# A nanobody interface with a LuxR-type helix-turn-helix protein

The target was an HTH luxR-type domain-containing protein from Cyanophyceae.

Target sequence: MLILTKREAEVLFWIAKDKSNAGIAKVLGCSEGTIRKHLKPLYEKLGVQTRTGAVMVTLTKLGLLIR

Starting nanobody, numbered sequentially along the chain: QVQLVESGGGLVQAGGSLRLSCAVSGRTSSIRAVGWFRQAPGKEREFVATIIWSTGFALYADSVKGRFTISRDTAKNMVFLQMNSLKIEDTALYYCAVNQDPNPFAPLVIDAYDYWGQGTQVTVSS

Here is the predicted structure of the unmutated complex.
Amino acid sequence: MLILTKREAEVLFWIAKDKSNAGIAKVLGCSEGTIRKHLKPLYEKLGVQTRTGAVMVTLTKLGLLIR
Amino acid sequence: QVQLVESGGGLVQAGGSLRLSCAVSGRTSSIRAVGWFRQAPGKEREFVATIIWSTGFALYADSVKGRFTISRDTAKNMVFLQMNSLKIEDTALYYCAVNQDPNPFAPLVIDAYDYWGQGTQVTVSS
């Protein structure tokens, strides 16, 4: 059911490393606006409102958090 | 380079069981996940199940939870899909695929599965 794009997985990785949208944009070689464009559909598919929520839900799904 | 060979497909009546096998060979030291996918005629390829290689943690599509079980044998580089309580809608060509992407979220990314087998046909009849 839950499927990520490659870019969504990259963005989530750097969010988990505590990078800002600007920091992620620099690492990935794109604009901050491009990062925001990736985040909106990601939040919708994960059913979350925040970047912390996005990381926590996804890590839970992968069995990488204590449940 | 990684090679995958599926086996165990066939014709089975609804309610029956099959066990699929996937042999992974070649450069296997970087395996992060091995997954099963399926494609019915005229439909998009869909995720079925994946197993995280290091931990054995399994992820399932909602449509197969409770009926299918993925498992692995790390010594033999083999992955299995036990399919129970088969339904007509499970009819498809079943593929195994290897994910070597070190990103911890990559097991959820179809495009991160870089090596695919040729597939084994599962046909469920009434």

Every structure and outcome here reflects a computed view of the interface, not a laboratory measurement.

## CDR2 and the CDR3 contacts with the target helices

The first candidate put phenylalanine in place of binder Leu59, a CDR2 residue touching target Leu62, and arginine in place of Phe105, a CDR3 residue nestled among target Ala9, Leu12, Phe13, Thr58 and Leu59. With these edits, the binder was expected to bind far less tightly than the starting design, which remained the reference until a candidate improved on it. No reliable pose emerged. A charge probably suited that largely nonpolar pocket poorly, although the edits were not separated.

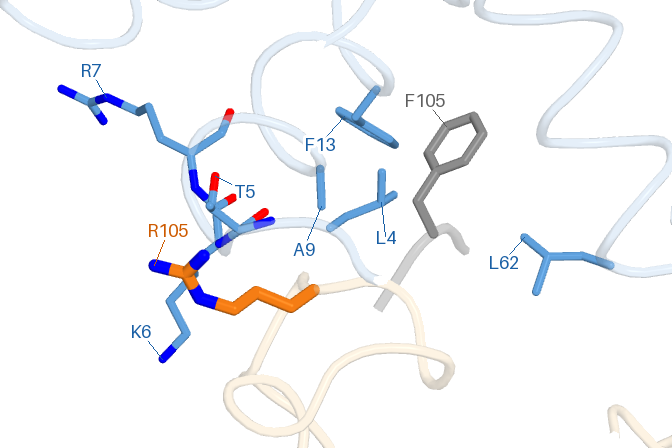
Arginine (orange) in place of binder Phe105 (gray), overlaid on the reference pose, with target residues including Ala9, Phe13 and Leu62 in blue. The close-ups each come from a single predicted structure, whose polar contacts are dashed; only those that persist from model to model count as bonds in the text.

The next candidate had arginine in place of CDR2 Phe57, which lay against target Leu62 and Gly63, and phenylalanine in place of CDR3 Asn103, which touched target Ala9 and Phe13 and hydrogen-bonded to the Ala9 backbone. The modelled interaction lost much strength against the reference. Both positions kept their neighbors, and Arg57 added target Lys61, but the hydrogen bond vanished and binder Phe105 exchanged target Ala9 and Leu59 for Leu62. Either disturbance may have contributed.

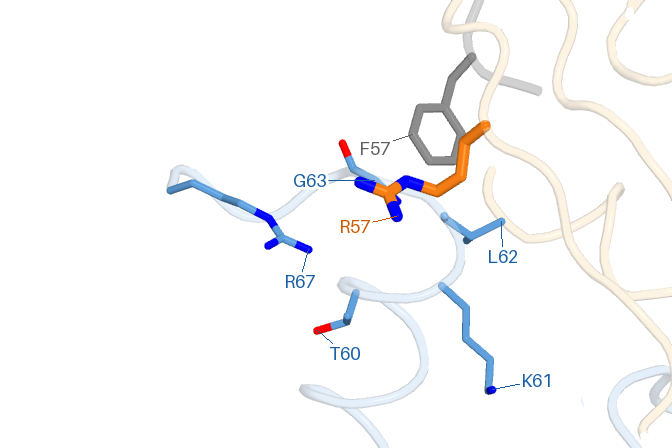
Arginine in place of binder Phe57, with target Lys61, Leu62 and Gly63.

Valine in place of binder Leu59, beside target Leu62, was then paired with threonine in place of Phe105, in the helical pocket. Calculations indicated that the pair strongly disfavored complex formation. The binder could not be placed with confidence, possibly because threonine was too small and polar to replace the ring.

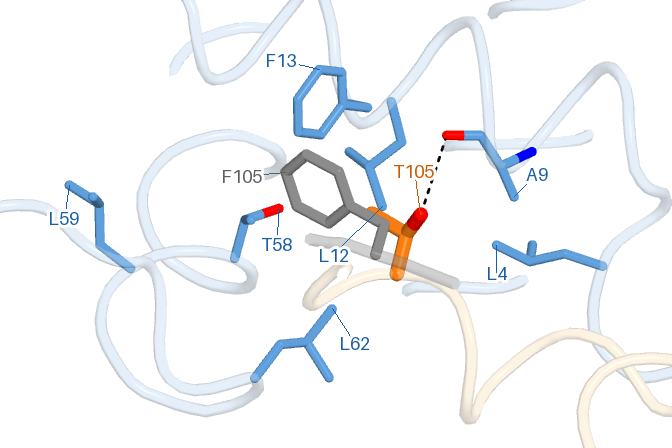
Threonine in place of binder Phe105, with target Ala9, Leu12, Phe13 and Leu59.

Alanine in place of binder Leu59 altered that contact with target Leu62 on its own. The binder was expected to bind less tightly. Ala59 merely grazed target Lys61, suggesting that a methyl group lacked the reach for useful packing.

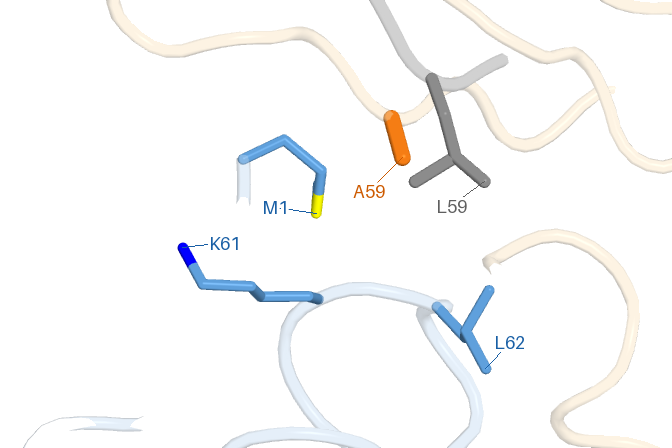
Alanine in place of binder Leu59, with target Met1, Lys61 and Leu62.

Another candidate combined tyrosine in place of binder Leu59, next to target Leu62, with leucine in place of CDR3 Pro104, which rested on target Phe13. The predicted interaction was weaker than that of the reference. Tyr59 touched target Leu2 and Lys61 and hydrogen-bonded to the Leu2 backbone, while Leu104 met target Leu59 and Leu64. These contacts apparently did not repay the loss of the original packing or of proline's rigidity.

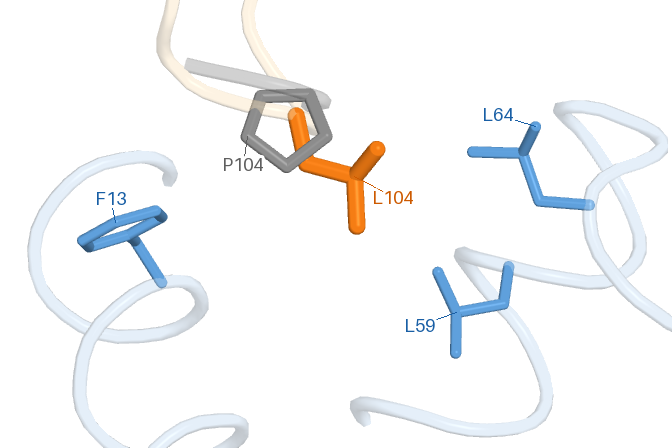
Leucine in place of binder Pro104, with target Phe13, Leu59 and Leu64.

## CDR3 along the target's amino-terminal region

Phenylalanine in place of binder Asp111 changed a residue that only brushed target Lys6. Calculations indicated that this edit strongly disfavored association. Phe111 found no lasting partner on the target, and the contacts did not explain so large an effect.

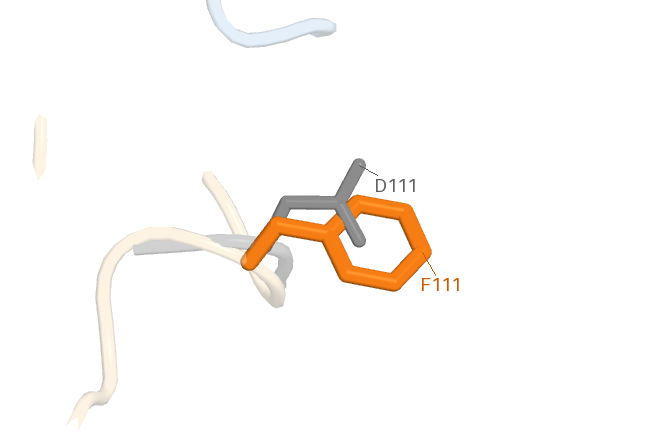
Phenylalanine in place of binder Asp111, with no target residue near enough to be drawn.

Alanine in place of binder Pro104, against target Phe13, came with glutamine in place of Val109, which lay along target Leu4, Thr5 and Lys6. The binder was expected to bind much less tightly. No dependable pose was found. A looser loop or a polar group at a packing position could have been responsible.

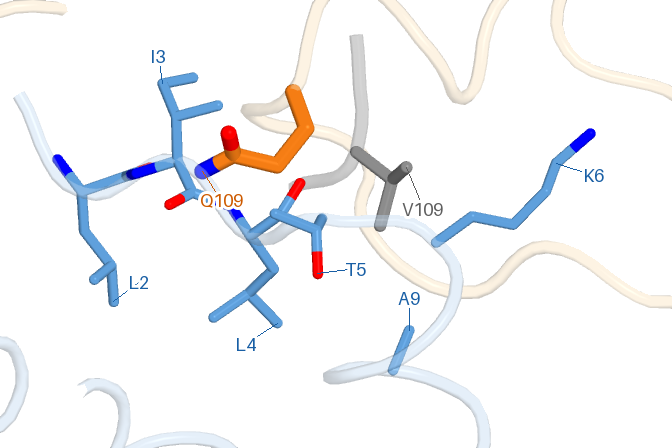
Glutamine in place of binder Val109, overlaid on the reference pose, with target Leu4, Thr5 and Lys6.

The following candidate carried methionine in place of CDR2 Ile52, which touched target Leu62, and aspartate in place of Asn103, the binder's hydrogen-bond partner for target Ala9. Its computed interaction fell far below the reference in strength. The pose was uncertain. Aspartate's side chain cannot normally donate a hydrogen bond, a plausible cause, although the longer methionine may also have interfered.

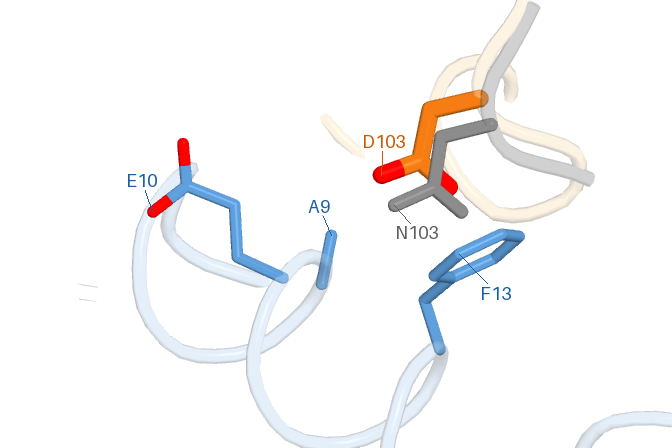
Aspartate in place of binder Asn103, with target Ala9, Glu10 and Phe13.

Methionine in place of binder Phe105, in the helical pocket, was combined with tryptophan in place of Val109, beside target Leu4 through Lys6. In the calculations, complex formation became far less favorable. No convincing arrangement resulted, perhaps because the pocket lost its rigid ring or because tryptophan crowded the target.

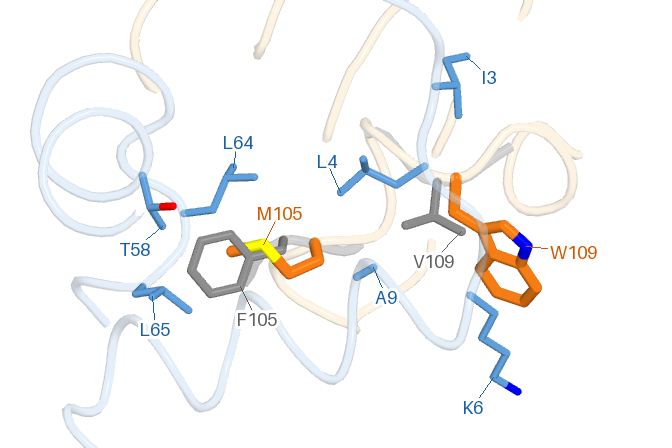
Methionine and tryptophan in place of binder Phe105 and Val109, with target Leu4, Lys6, Ala9 and Thr58.

## The surface around target Leu62

Valine in place of binder Ile52 trimmed one carbon from a side chain touching target Leu62. The binder was expected to bind more tightly, and this candidate became the reference. Val52 kept the contact, while binder Thr55 gained a hydrogen bond to the backbone of target Leu62 and packing against Gly63. The smaller residue may have let CDR2 settle closer.

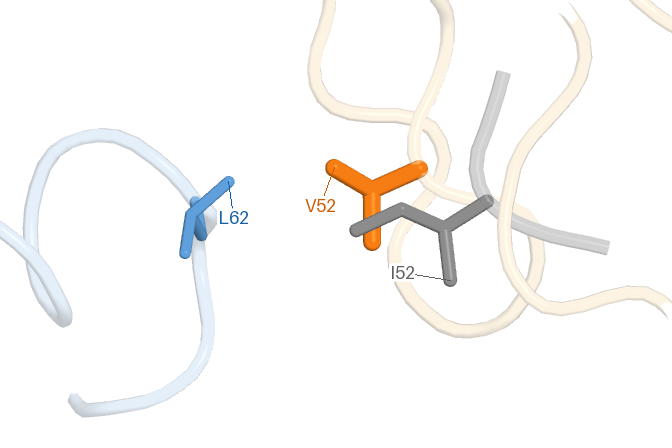
Valine in place of binder Ile52, with target Leu62.

Next came valine in place of binder Thr55, which made that hydrogen bond and touched target Gly63 and Leu64, and asparagine in place of Phe57, then against target Leu62, Gly63 and Ile66. The predicted interaction gained strength over the reference, and both edits were carried forward. Val55 retained only target Leu64. Asn57 stayed against target Leu62 and Gly63 and hydrogen-bonded to the backbone of Lys61, a residue that binder Leu59 now also touched. An amide plausibly suited the exposed backbone at this helix end, and valine the neighboring leucine.

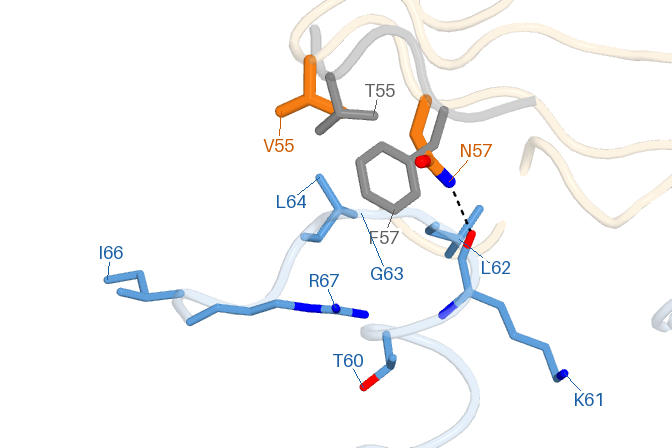
Valine and asparagine in place of binder Thr55 and Phe57, with target Lys61 through Leu64.

Arginine in place of CDR3 Leu108 changed a residue that sat among target Leu2, Leu4 and Leu62 and shared a main-chain hydrogen bond with Leu4. Calculations indicated that the edit strongly disfavored complex formation. Arg108 kept that bond and added others to the backbones of target Leu2 and Leu62, but binder Val55 lost its packing and Asn57 its hydrogen bond. Accommodating a long, charged side chain among leucines probably displaced CDR2.

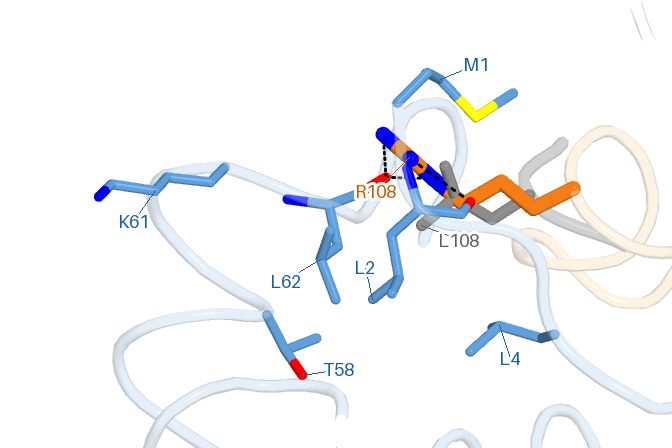
Arginine in place of binder Leu108, with target Met1, Leu2, Leu4 and Leu62.

Threonine in place of binder Val55, which touched target Leu64, restored the original residue while retaining Asn57. The binder was expected to bind less tightly, so valine stayed. Thr55 regained target Gly63 and its hydrogen bond to Leu62, while binder Leu108 lost target Leu2. Valine thus appeared to help in its own right alongside Asn57, perhaps because threonine's bond did not offset the cost of stripping water from its hydroxyl.

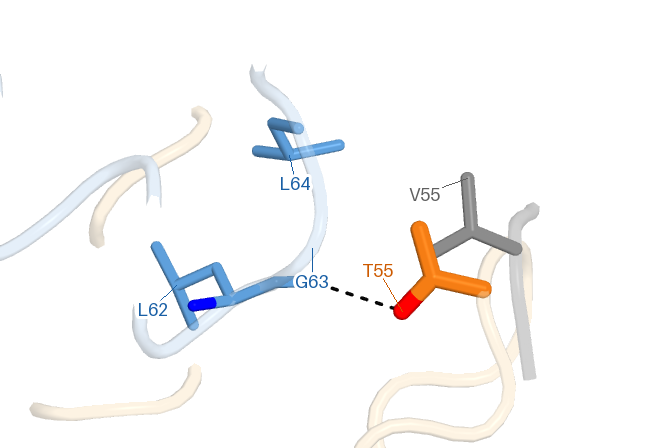
Threonine in place of binder Val55, with target Leu62, Gly63 and Leu64.

## The nonpolar face of CDR3

Lysine in place of binder Leu108, within the target's leucine cluster, accompanied isoleucine in place of Val109, along target Leu4 through Lys6. The modelled interaction was far weaker than that of the reference. No pose could be trusted. As with arginine, a charge at position 108 was a likely cause, though isoleucine's part was unknown.

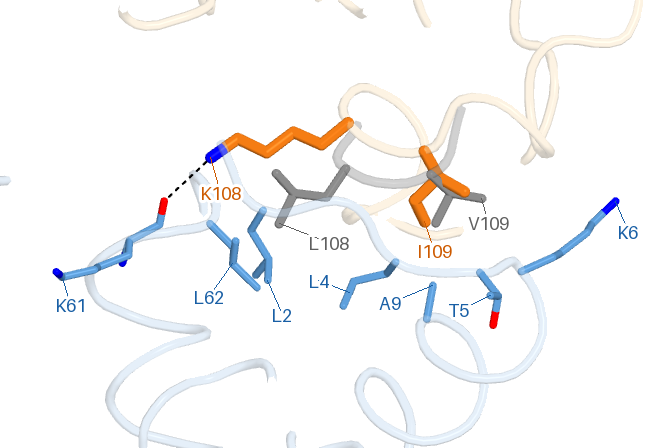
Lysine and isoleucine in place of binder Leu108 and Val109, with target Leu2, Leu4, Lys6 and Leu62.

Leucine in place of binder Phe105 changed only the pocket residue, whose contacts by then included target Ala16. Calculations indicated much less favorable complex formation. Leu105 kept target Ala9, Leu12 and Phe13 but traded Ala16, Thr58 and Leu59 for Leu65 and Ile66. Binder Asn103 also lost target Phe13, and binder Ile110 lost target Ile3. Spanning the pocket seemed to require the ring's size and shape as well as its hydrophobicity.

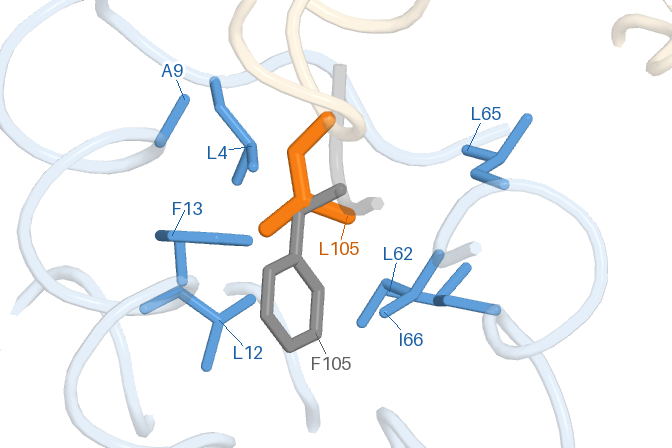
Leucine in place of binder Phe105, with target Ala9, Leu12, Phe13, Leu65 and Ile66.

Serine in place of binder Asp101, which had no persistent target contact, was joined by valine in place of Pro107, which rested on target Leu62. The binder was expected to bind more tightly, and both edits were kept. Ser101 still lacked a stable partner and Val107 still touched target Leu62, while packing was lost between binder Phe47 and target Ile3 and between binder Asn103 and target Ala9. The contacts did not explain the gain, and neither edit could be credited alone.

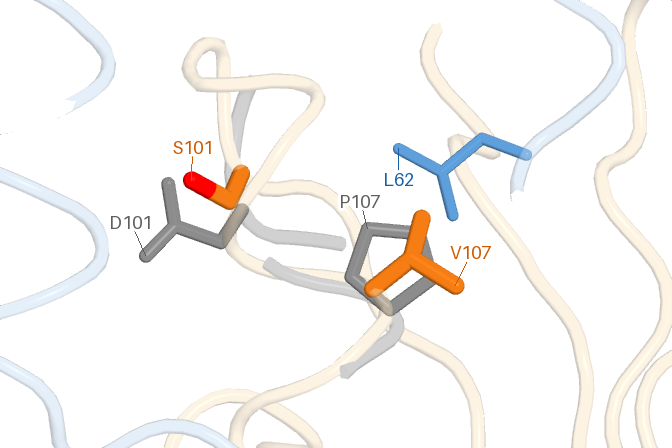
Serine and valine in place of binder Asp101 and Pro107, with target Leu62.

## The whole interface

The best design carried Val52, Val55, Asn57, Ser101 and Val107. Its interface was modelled with confidence, and its predicted binding far exceeded that of the starting nanobody.

Final sequence: QVQLVESGGGLVQAGGSLRLSCAVSGRTSSIRAVGWFRQAPGKEREFVATIVWSVGNALYADSVKGRFTISRDTAKNMVFLQMNSLKIEDTALYYCAVNQSPNPFAVLVIDAYDYWGQGTQVTVSS

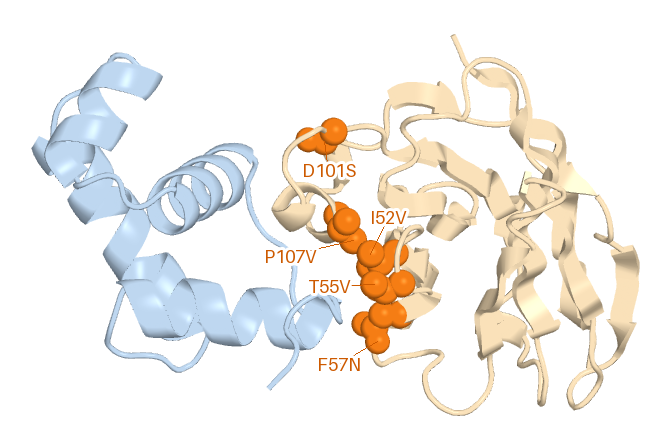
The final complex, with the target pale blue, the binder pale orange and side chains that differ from the start as orange spheres.

The predictions favored a largely nonpolar CDR3, with Phe105 filling the pocket between the target helices and Leu108 lying among target Leu2, Leu4 and Leu62. Binder Asn103 supplied a hydrogen bond, while Pro104 and Val109 provided compact packing, although these three were edited only in pairs with other residues. In CDR2, the favored arrangement set small branched side chains at positions 52 and 55 against target Leu62 and Leu64, an amide at 57 against the target backbone, and leucine at 59. The calculations argued against replacing the binder's ring at 105, placing a positive charge at 108, shortening Leu59 or putting phenylalanine in place of Asp111. Added hydrogen bonds were not by themselves a sign of better predicted binding.